Researcher: The target is a cytochrome c from Pseudomonadota, with this sequence: MRAGWLSASIALLMPTPVLAGTGDVGRQLYEQRCAICHGADLRGTGPLAHKSNPPTIDLTAPPFRRRLATYPGVIVASVVLRPNGDLIPRVLRENNVHIPPHRWTADDLRAVDAYIRGYLRQHR

The starting design is a 70-residue minibinder: SEEERLLAELESKLIKKGFPDVPGIMKFVKRILKEIKKQGKAAGQSKEQIAKFVSEIIKWIIDEVDNSDQ

Here is the predicted structure of the unmutated complex.
């Protein structure tokens, strides 16, 4: 019997072969720390998107694409300047969301940046 | 310092690549570094650990500029 209690987590248990380098790490970090607001499609459709102040932006929309083209370090800044995303810690607790502080390394930041930029190139 | 040297290198590359608003970009980068230092201190990291991470971030941003097609 497949344990129905584990089937919902199968996608999160995907084997992560280190063979592909940083691509898998970036996706995992995005899913763990960003997708709760931005969604798997980067469009600001996550379950807590509406709890953000300011509102969760659509990373695929022209304003953000223009910012990426204009400023180096935009994604690094977004991660570093907003350690809990755009949510107030109280809002996170009230919604039973646990996004613990992550000890960001440059490799982790580069991985997330590459993931986001790669997704944007694939989804015009 | 290493930070000062890397920031000077970044500024030089921004100018060579023809980025608009180099002063604004440098101010933006310095805000990132200020927050990194603040978070590192709050997390109990040593000055050496913070300086290493700061240097790695500036180098990464320089690489981003190098790969730009401005």

Where do they meet?

Modeller: Binder helices 2 and 3 cover a largely nonpolar stretch of the target, from Y71 to L81. Helix 3 also reaches target T105, A106 and L109, and the charged R110, D113 and R117. All structures and binding outcomes here are computed, not measured. Each round is compared with the reference, the best design so far.

Researcher: What happens with F28M? In helix 2, F28 rests against target V74 and A77.

Modeller: Predicted binding is much stronger, and this becomes the reference. M28 keeps those contacts and adds target Y71 and G73. Binder D21 also gains packing and a hydrogen bond with Y71, and binder I32 reaches target V76. Flexible methionine probably follows this surface better than a rigid ring, letting its neighbours settle in.

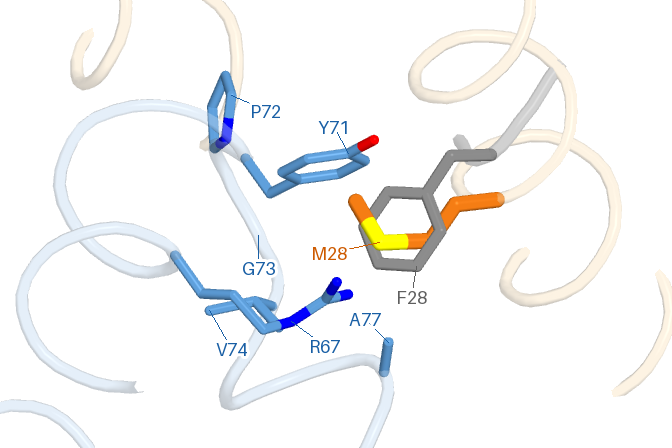
F28M beside target Y71, G73, V74 and A77, with the old side chain gray, the new one orange and target residues blue. The close-ups each come from a single predicted structure, whose polar contacts are dashed; only those that persist from model to model count as bonds in the text.

Researcher: And E64L, in helix 3? The glutamate hydrogen-bonds to the backbone of target G73 and forms a salt bridge with R117.

Modeller: Predicted affinity rises, so L64 is carried forward. Leucine lies against target P72 and R117, while the polar bonds disappear and binder I61 loses touch with G73. The glutamate sits near the target's negative D113, so removing that repulsion and offering a nonpolar surface may outweigh the losses.

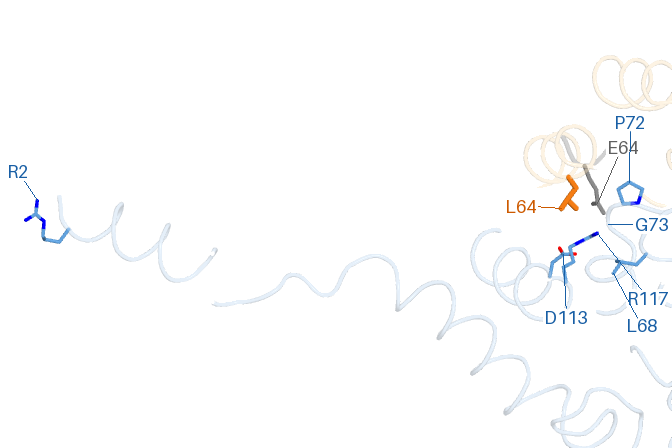
E64L with target P72, G73, D113 and R117.

Researcher: G24, in helix 2, only grazes target Y71. What does G24Y do?

Modeller: Computed binding goes down sharply, and glycine stays. The new ring does pack against Y71, but binder D21 loses its hydrogen bond and packing there, and binder I25 loses target P72. The added bulk seems to displace more useful contacts.

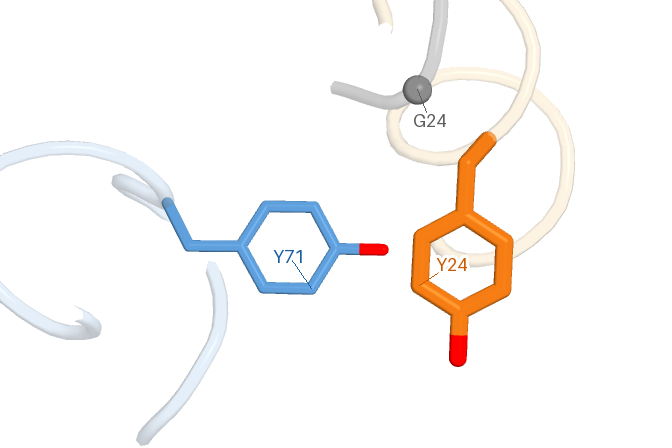
G24Y next to target Y71.

Researcher: How about Q45K, in a binder loop where glutamine brushes target R103?

Modeller: Predicted binding is far weaker, so the mutation is dropped. Lysine finds no stable partner, although binder I32 gains target V80 and binder D63 forms a salt bridge with target R110. Repulsion between lysine and R103 is plausible, but the contacts alone don't explain so large a loss.

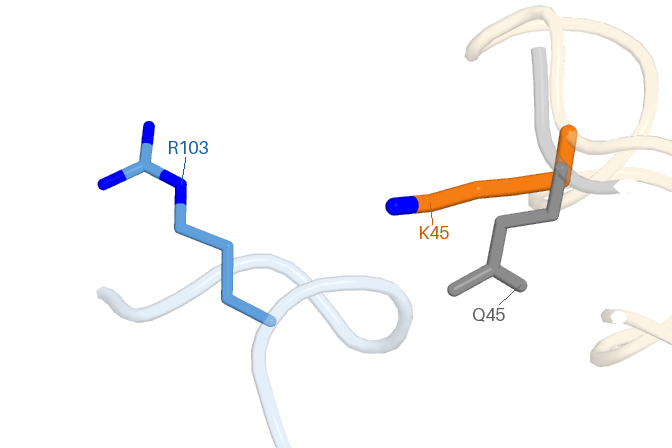
Q45K near target R103.

Researcher: E56, in helix 3, leans on target A106. What if E56D shortens it?

Modeller: Predicted affinity is about the same, and the reference stands. Aspartate only skims target A106 and R110, while binder I61 regains target G73. Close packing by this side chain appears dispensable.

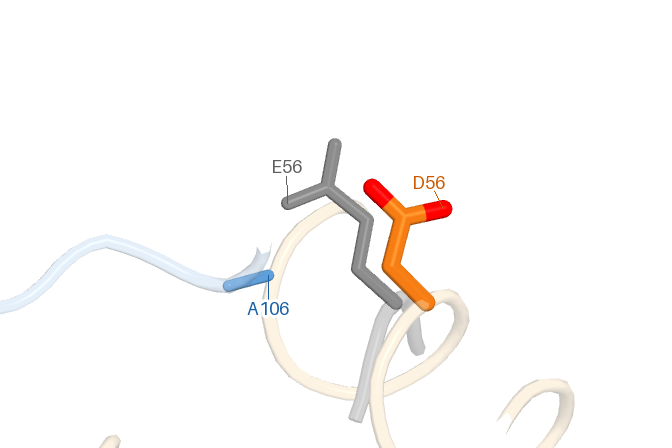
E56D alongside target A106.

Researcher: F53Y adds a hydroxyl to a helix 3 ring that covers target T105, A106 and L109. How does it fare?

Modeller: Predicted affinity falls steeply, and F53 remains. Tyrosine hydrogen-bonds to the backbone of target W104 and keeps T105 and A106, but loses L109. Binder I25 also leaves target P72, while I32 gains target V80. Accommodating the longer side chain may shift the binder at a cost the hydrogen bond cannot repay.

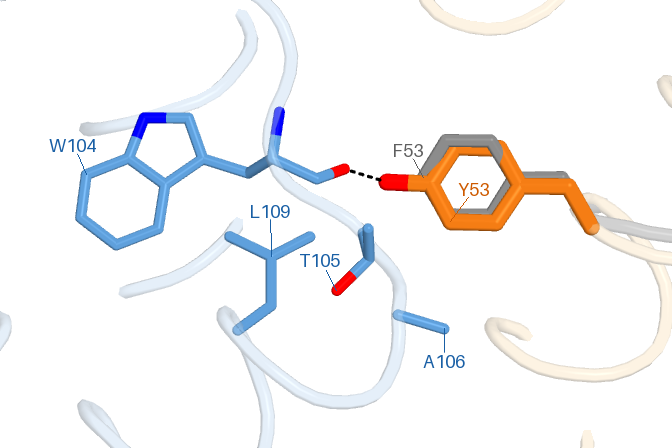
F53Y among target W104, T105, A106 and L109.

Researcher: In helix 2, R31 lies against target L81. What comes of R31Y?

Modeller: Weaker predicted binding, so arginine is retained. Tyrosine touches the same leucine, and the contacts offer no explanation. Perhaps a flexible, charged side chain suits this spot better than a ring.

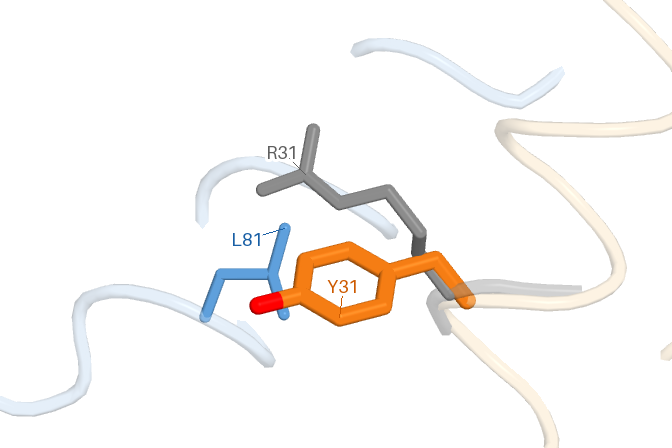
R31Y beside target L81.

Researcher: What about W60F? This helix 3 tryptophan contacts target V76, R110 and D113.

Modeller: Computed binding goes up, and F60 joins the reference. It keeps those partners and adds target L109. Binder I32 gains target V80, I61 gains target G73, and D63 forms a salt bridge with target R110. In exchange, binder F53 gives up L109 and L64 gives up target R117. The smaller ring probably seats more snugly against V76 and L109 while remaining hydrophobic.

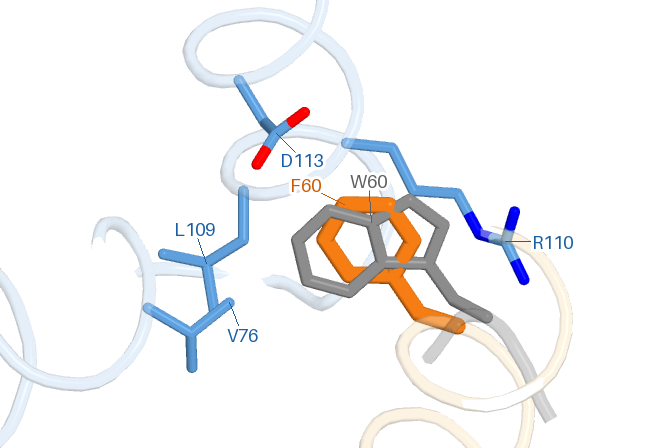
W60F with target V76, L109, R110 and D113.

Researcher: The binder's loop residue D21 packs against target Y71 and hydrogen-bonds to it. What is the effect of D21Y?

Modeller: Predicted binding hardly changes, and D21 stays. Tyrosine makes only glancing contact with Y71, which suggests the aspartate's hydrogen bond contributes little overall.

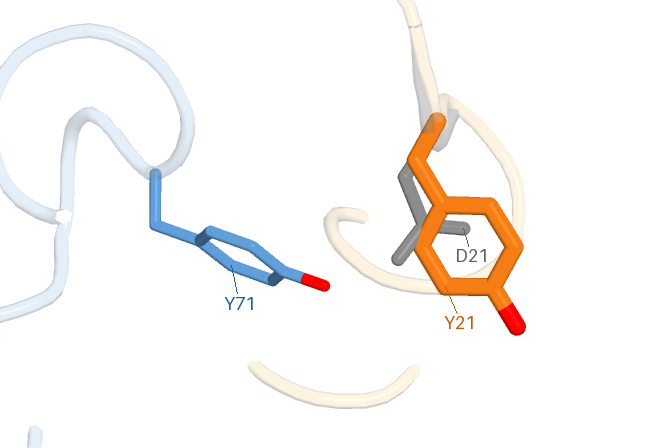
D21Y near target Y71.

Researcher: And I25F, where the helix 2 isoleucine sits on target Y71 and P72?

Modeller: Computed binding holds roughly level, leaving the reference as it is. Phenylalanine touches the same residues, but binder I61 loses target G73 and V65 loses target P72. The larger side chain seems to fit without adding anything useful.

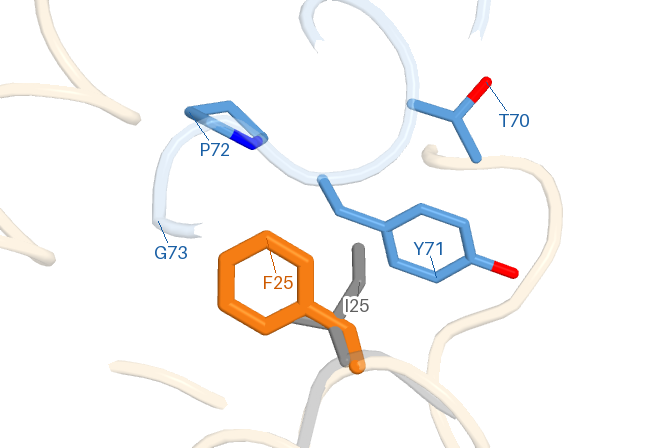
I25F beside target T70, Y71, P72 and G73.

Researcher: D21W again replaces the aspartate that bonds to target Y71. What happens in this round?

Modeller: There is no real change in predicted affinity, so it isn't adopted. Tryptophan merely brushes Y71, as tyrosine does. Placing one aromatic ring near another evidently doesn't ensure that they stack.

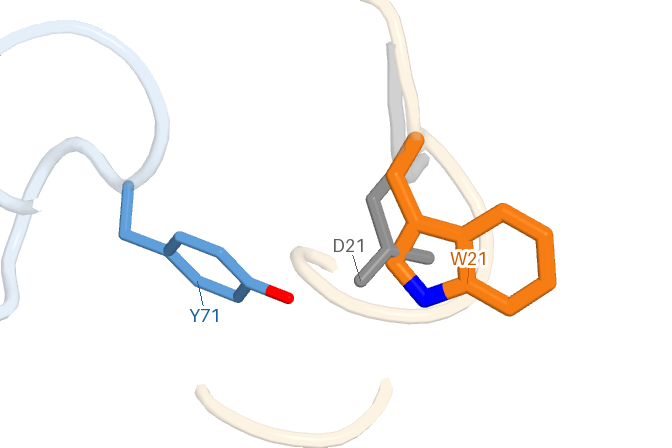
D21W next to target Y71.

Researcher: I32, in helix 2, meets target V76, A77 and V80. How does I32V compare?

Modeller: Predicted binding is similar, and isoleucine remains. Valine keeps A77 and V80 and trades V76 for target L81, while binder L64 loses target D113. This nonpolar patch appears to accept either branched side chain.

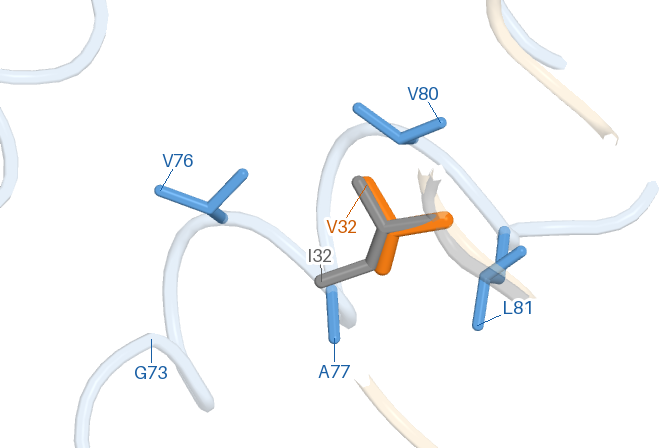
I32V among target V76, A77, V80 and L81.

Researcher: What does E56W do, in place of the glutamate resting on target A106?

Modeller: Computed binding goes down a long way, and the mutation is discarded. The binder can't be placed reliably on the target, so its new contacts are unknown. Since aspartate is tolerated, either tryptophan's bulk or the loss of negative charge near target R110 could be responsible.

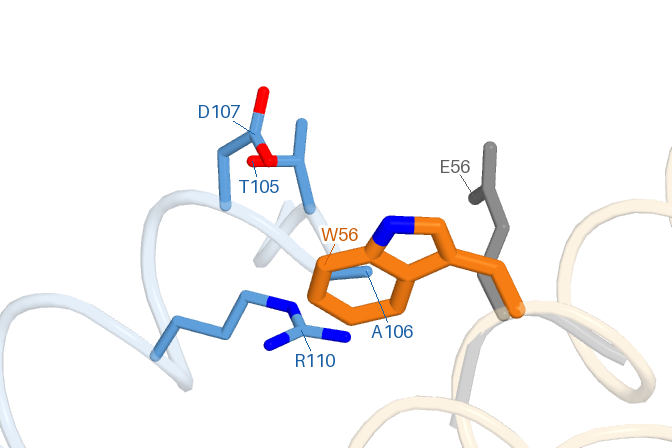
E56W laid onto the reference's pose, near target T105, A106, D107 and R110.

Researcher: L64 now touches target P72 and D113. What about its isomer, with L64I?

Modeller: Predicted affinity stays about where it is, and leucine is kept. Isoleucine holds P72 but not D113. Nonpolar contact with the proline may matter more than where the side chain branches.

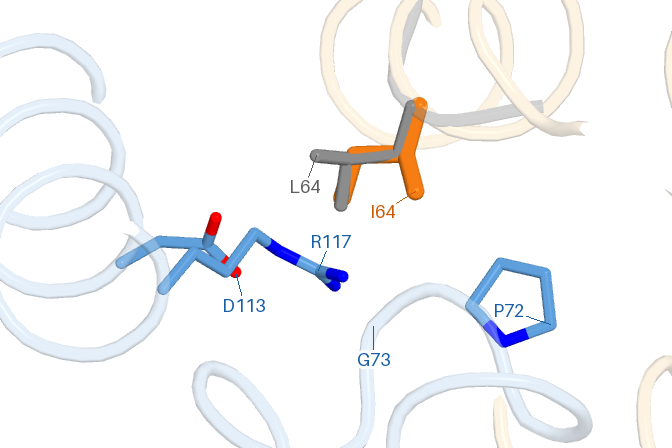
L64I with target P72, G73, D113 and R117.

Researcher: In the current reference, F53 packs against target T105 and A106. How does F53H turn out?

Modeller: Computed binding is essentially unchanged, so F53 stays. Histidine swaps that packing for a hydrogen bond to the backbone of target W104. Binder I36 gains target V80, and E56 loses target A106. The bond may offset the lost packing. Tyrosine bonds to the same backbone, so its penalty may come from size, though it is judged against an earlier reference.

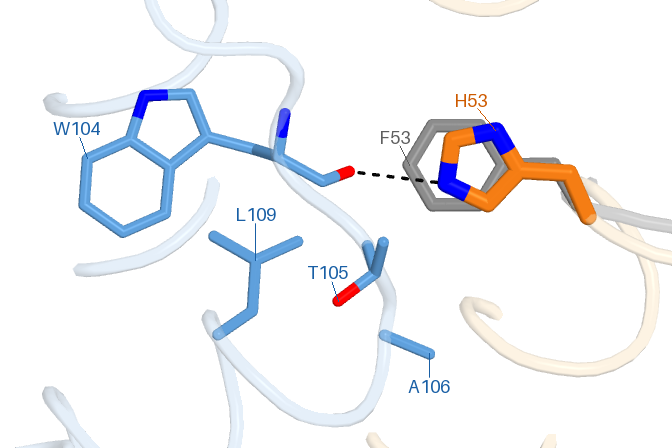
F53H beside target W104, T105, A106 and L109.

Researcher: And F60Q, where the ring meets target V76, L109, R110 and D113?

Modeller: Predicted binding is much weaker, and F60 is retained. No dependable arrangement of the complex emerges, so there are no contacts to interpret. Polar glutamine probably can't replace the broad hydrophobic surface that phenylalanine or tryptophan offers.

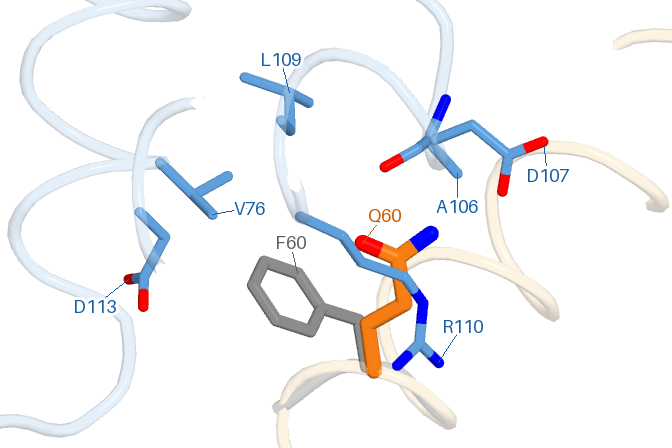
F60Q overlaid on the reference's pose, with target V76, L109, R110 and D113.

Researcher: K59, in helix 3, has only faint contact with target R110. What follows from K59S?

Modeller: Predicted affinity scarcely moves, and the reference stands. Serine's contact with R110 is just as marginal, so this position probably contributes little.

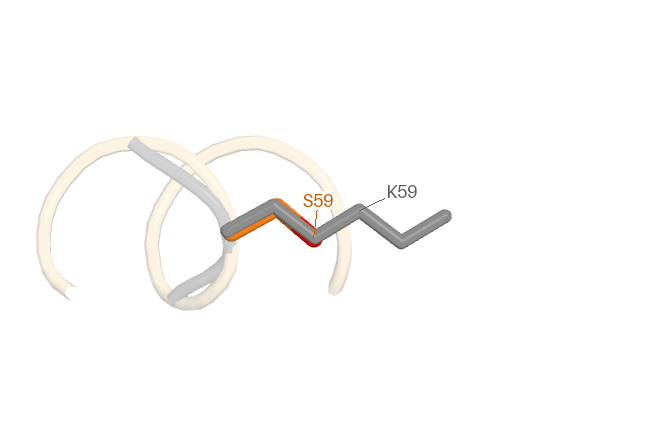
K59S, with no target residue close enough to be drawn.

Researcher: Which design is best overall?

Modeller: The one carrying F28M, E64L and W60F. Its predicted binding is far stronger than the starting design's, and its interface is modelled with confidence. Its sequence is: SEEERLLAELESKLIKKGFPDVPGIMKMVKRILKEIKKQGKAAGQSKEQIAKFVSEIIKFIIDLVDNSDQ

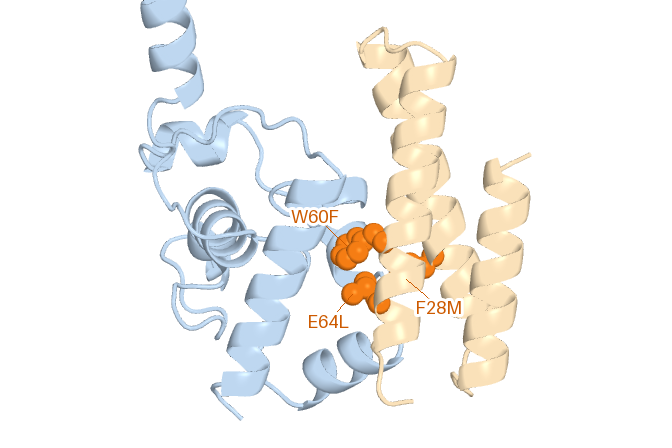
The whole final complex, with the target pale blue, the binder pale orange and the side chains changed by F28M, E64L and W60F as orange spheres.

Researcher: So what does this target want from a binder?

Modeller: The predictions favor well-fitted nonpolar side chains over sheer bulk. That means flexible methionine at binder position 28 against target Y71, G73 and A77, phenylalanine at 60 against target V76 and L109, and leucine or isoleucine at 64 against target P72. Around these, nonpolar residues at 25 and 32 cover the target's Y71 loop and the helix after it. Position 53 accepts phenylalanine or histidine, 56 accepts either acid, and 21 and 59 tolerate the changes tried.

They disfavor large rings at binder positions 24 and 56, tyrosine at 31 or 53, and glutamine at 60. They also argue against like charges facing each other, as with lysine at 45 near target R103 or glutamate at 64 near target D113. A new contact or hydrogen bond is not enough to raise predicted affinity, so weigh each against what it disturbs elsewhere.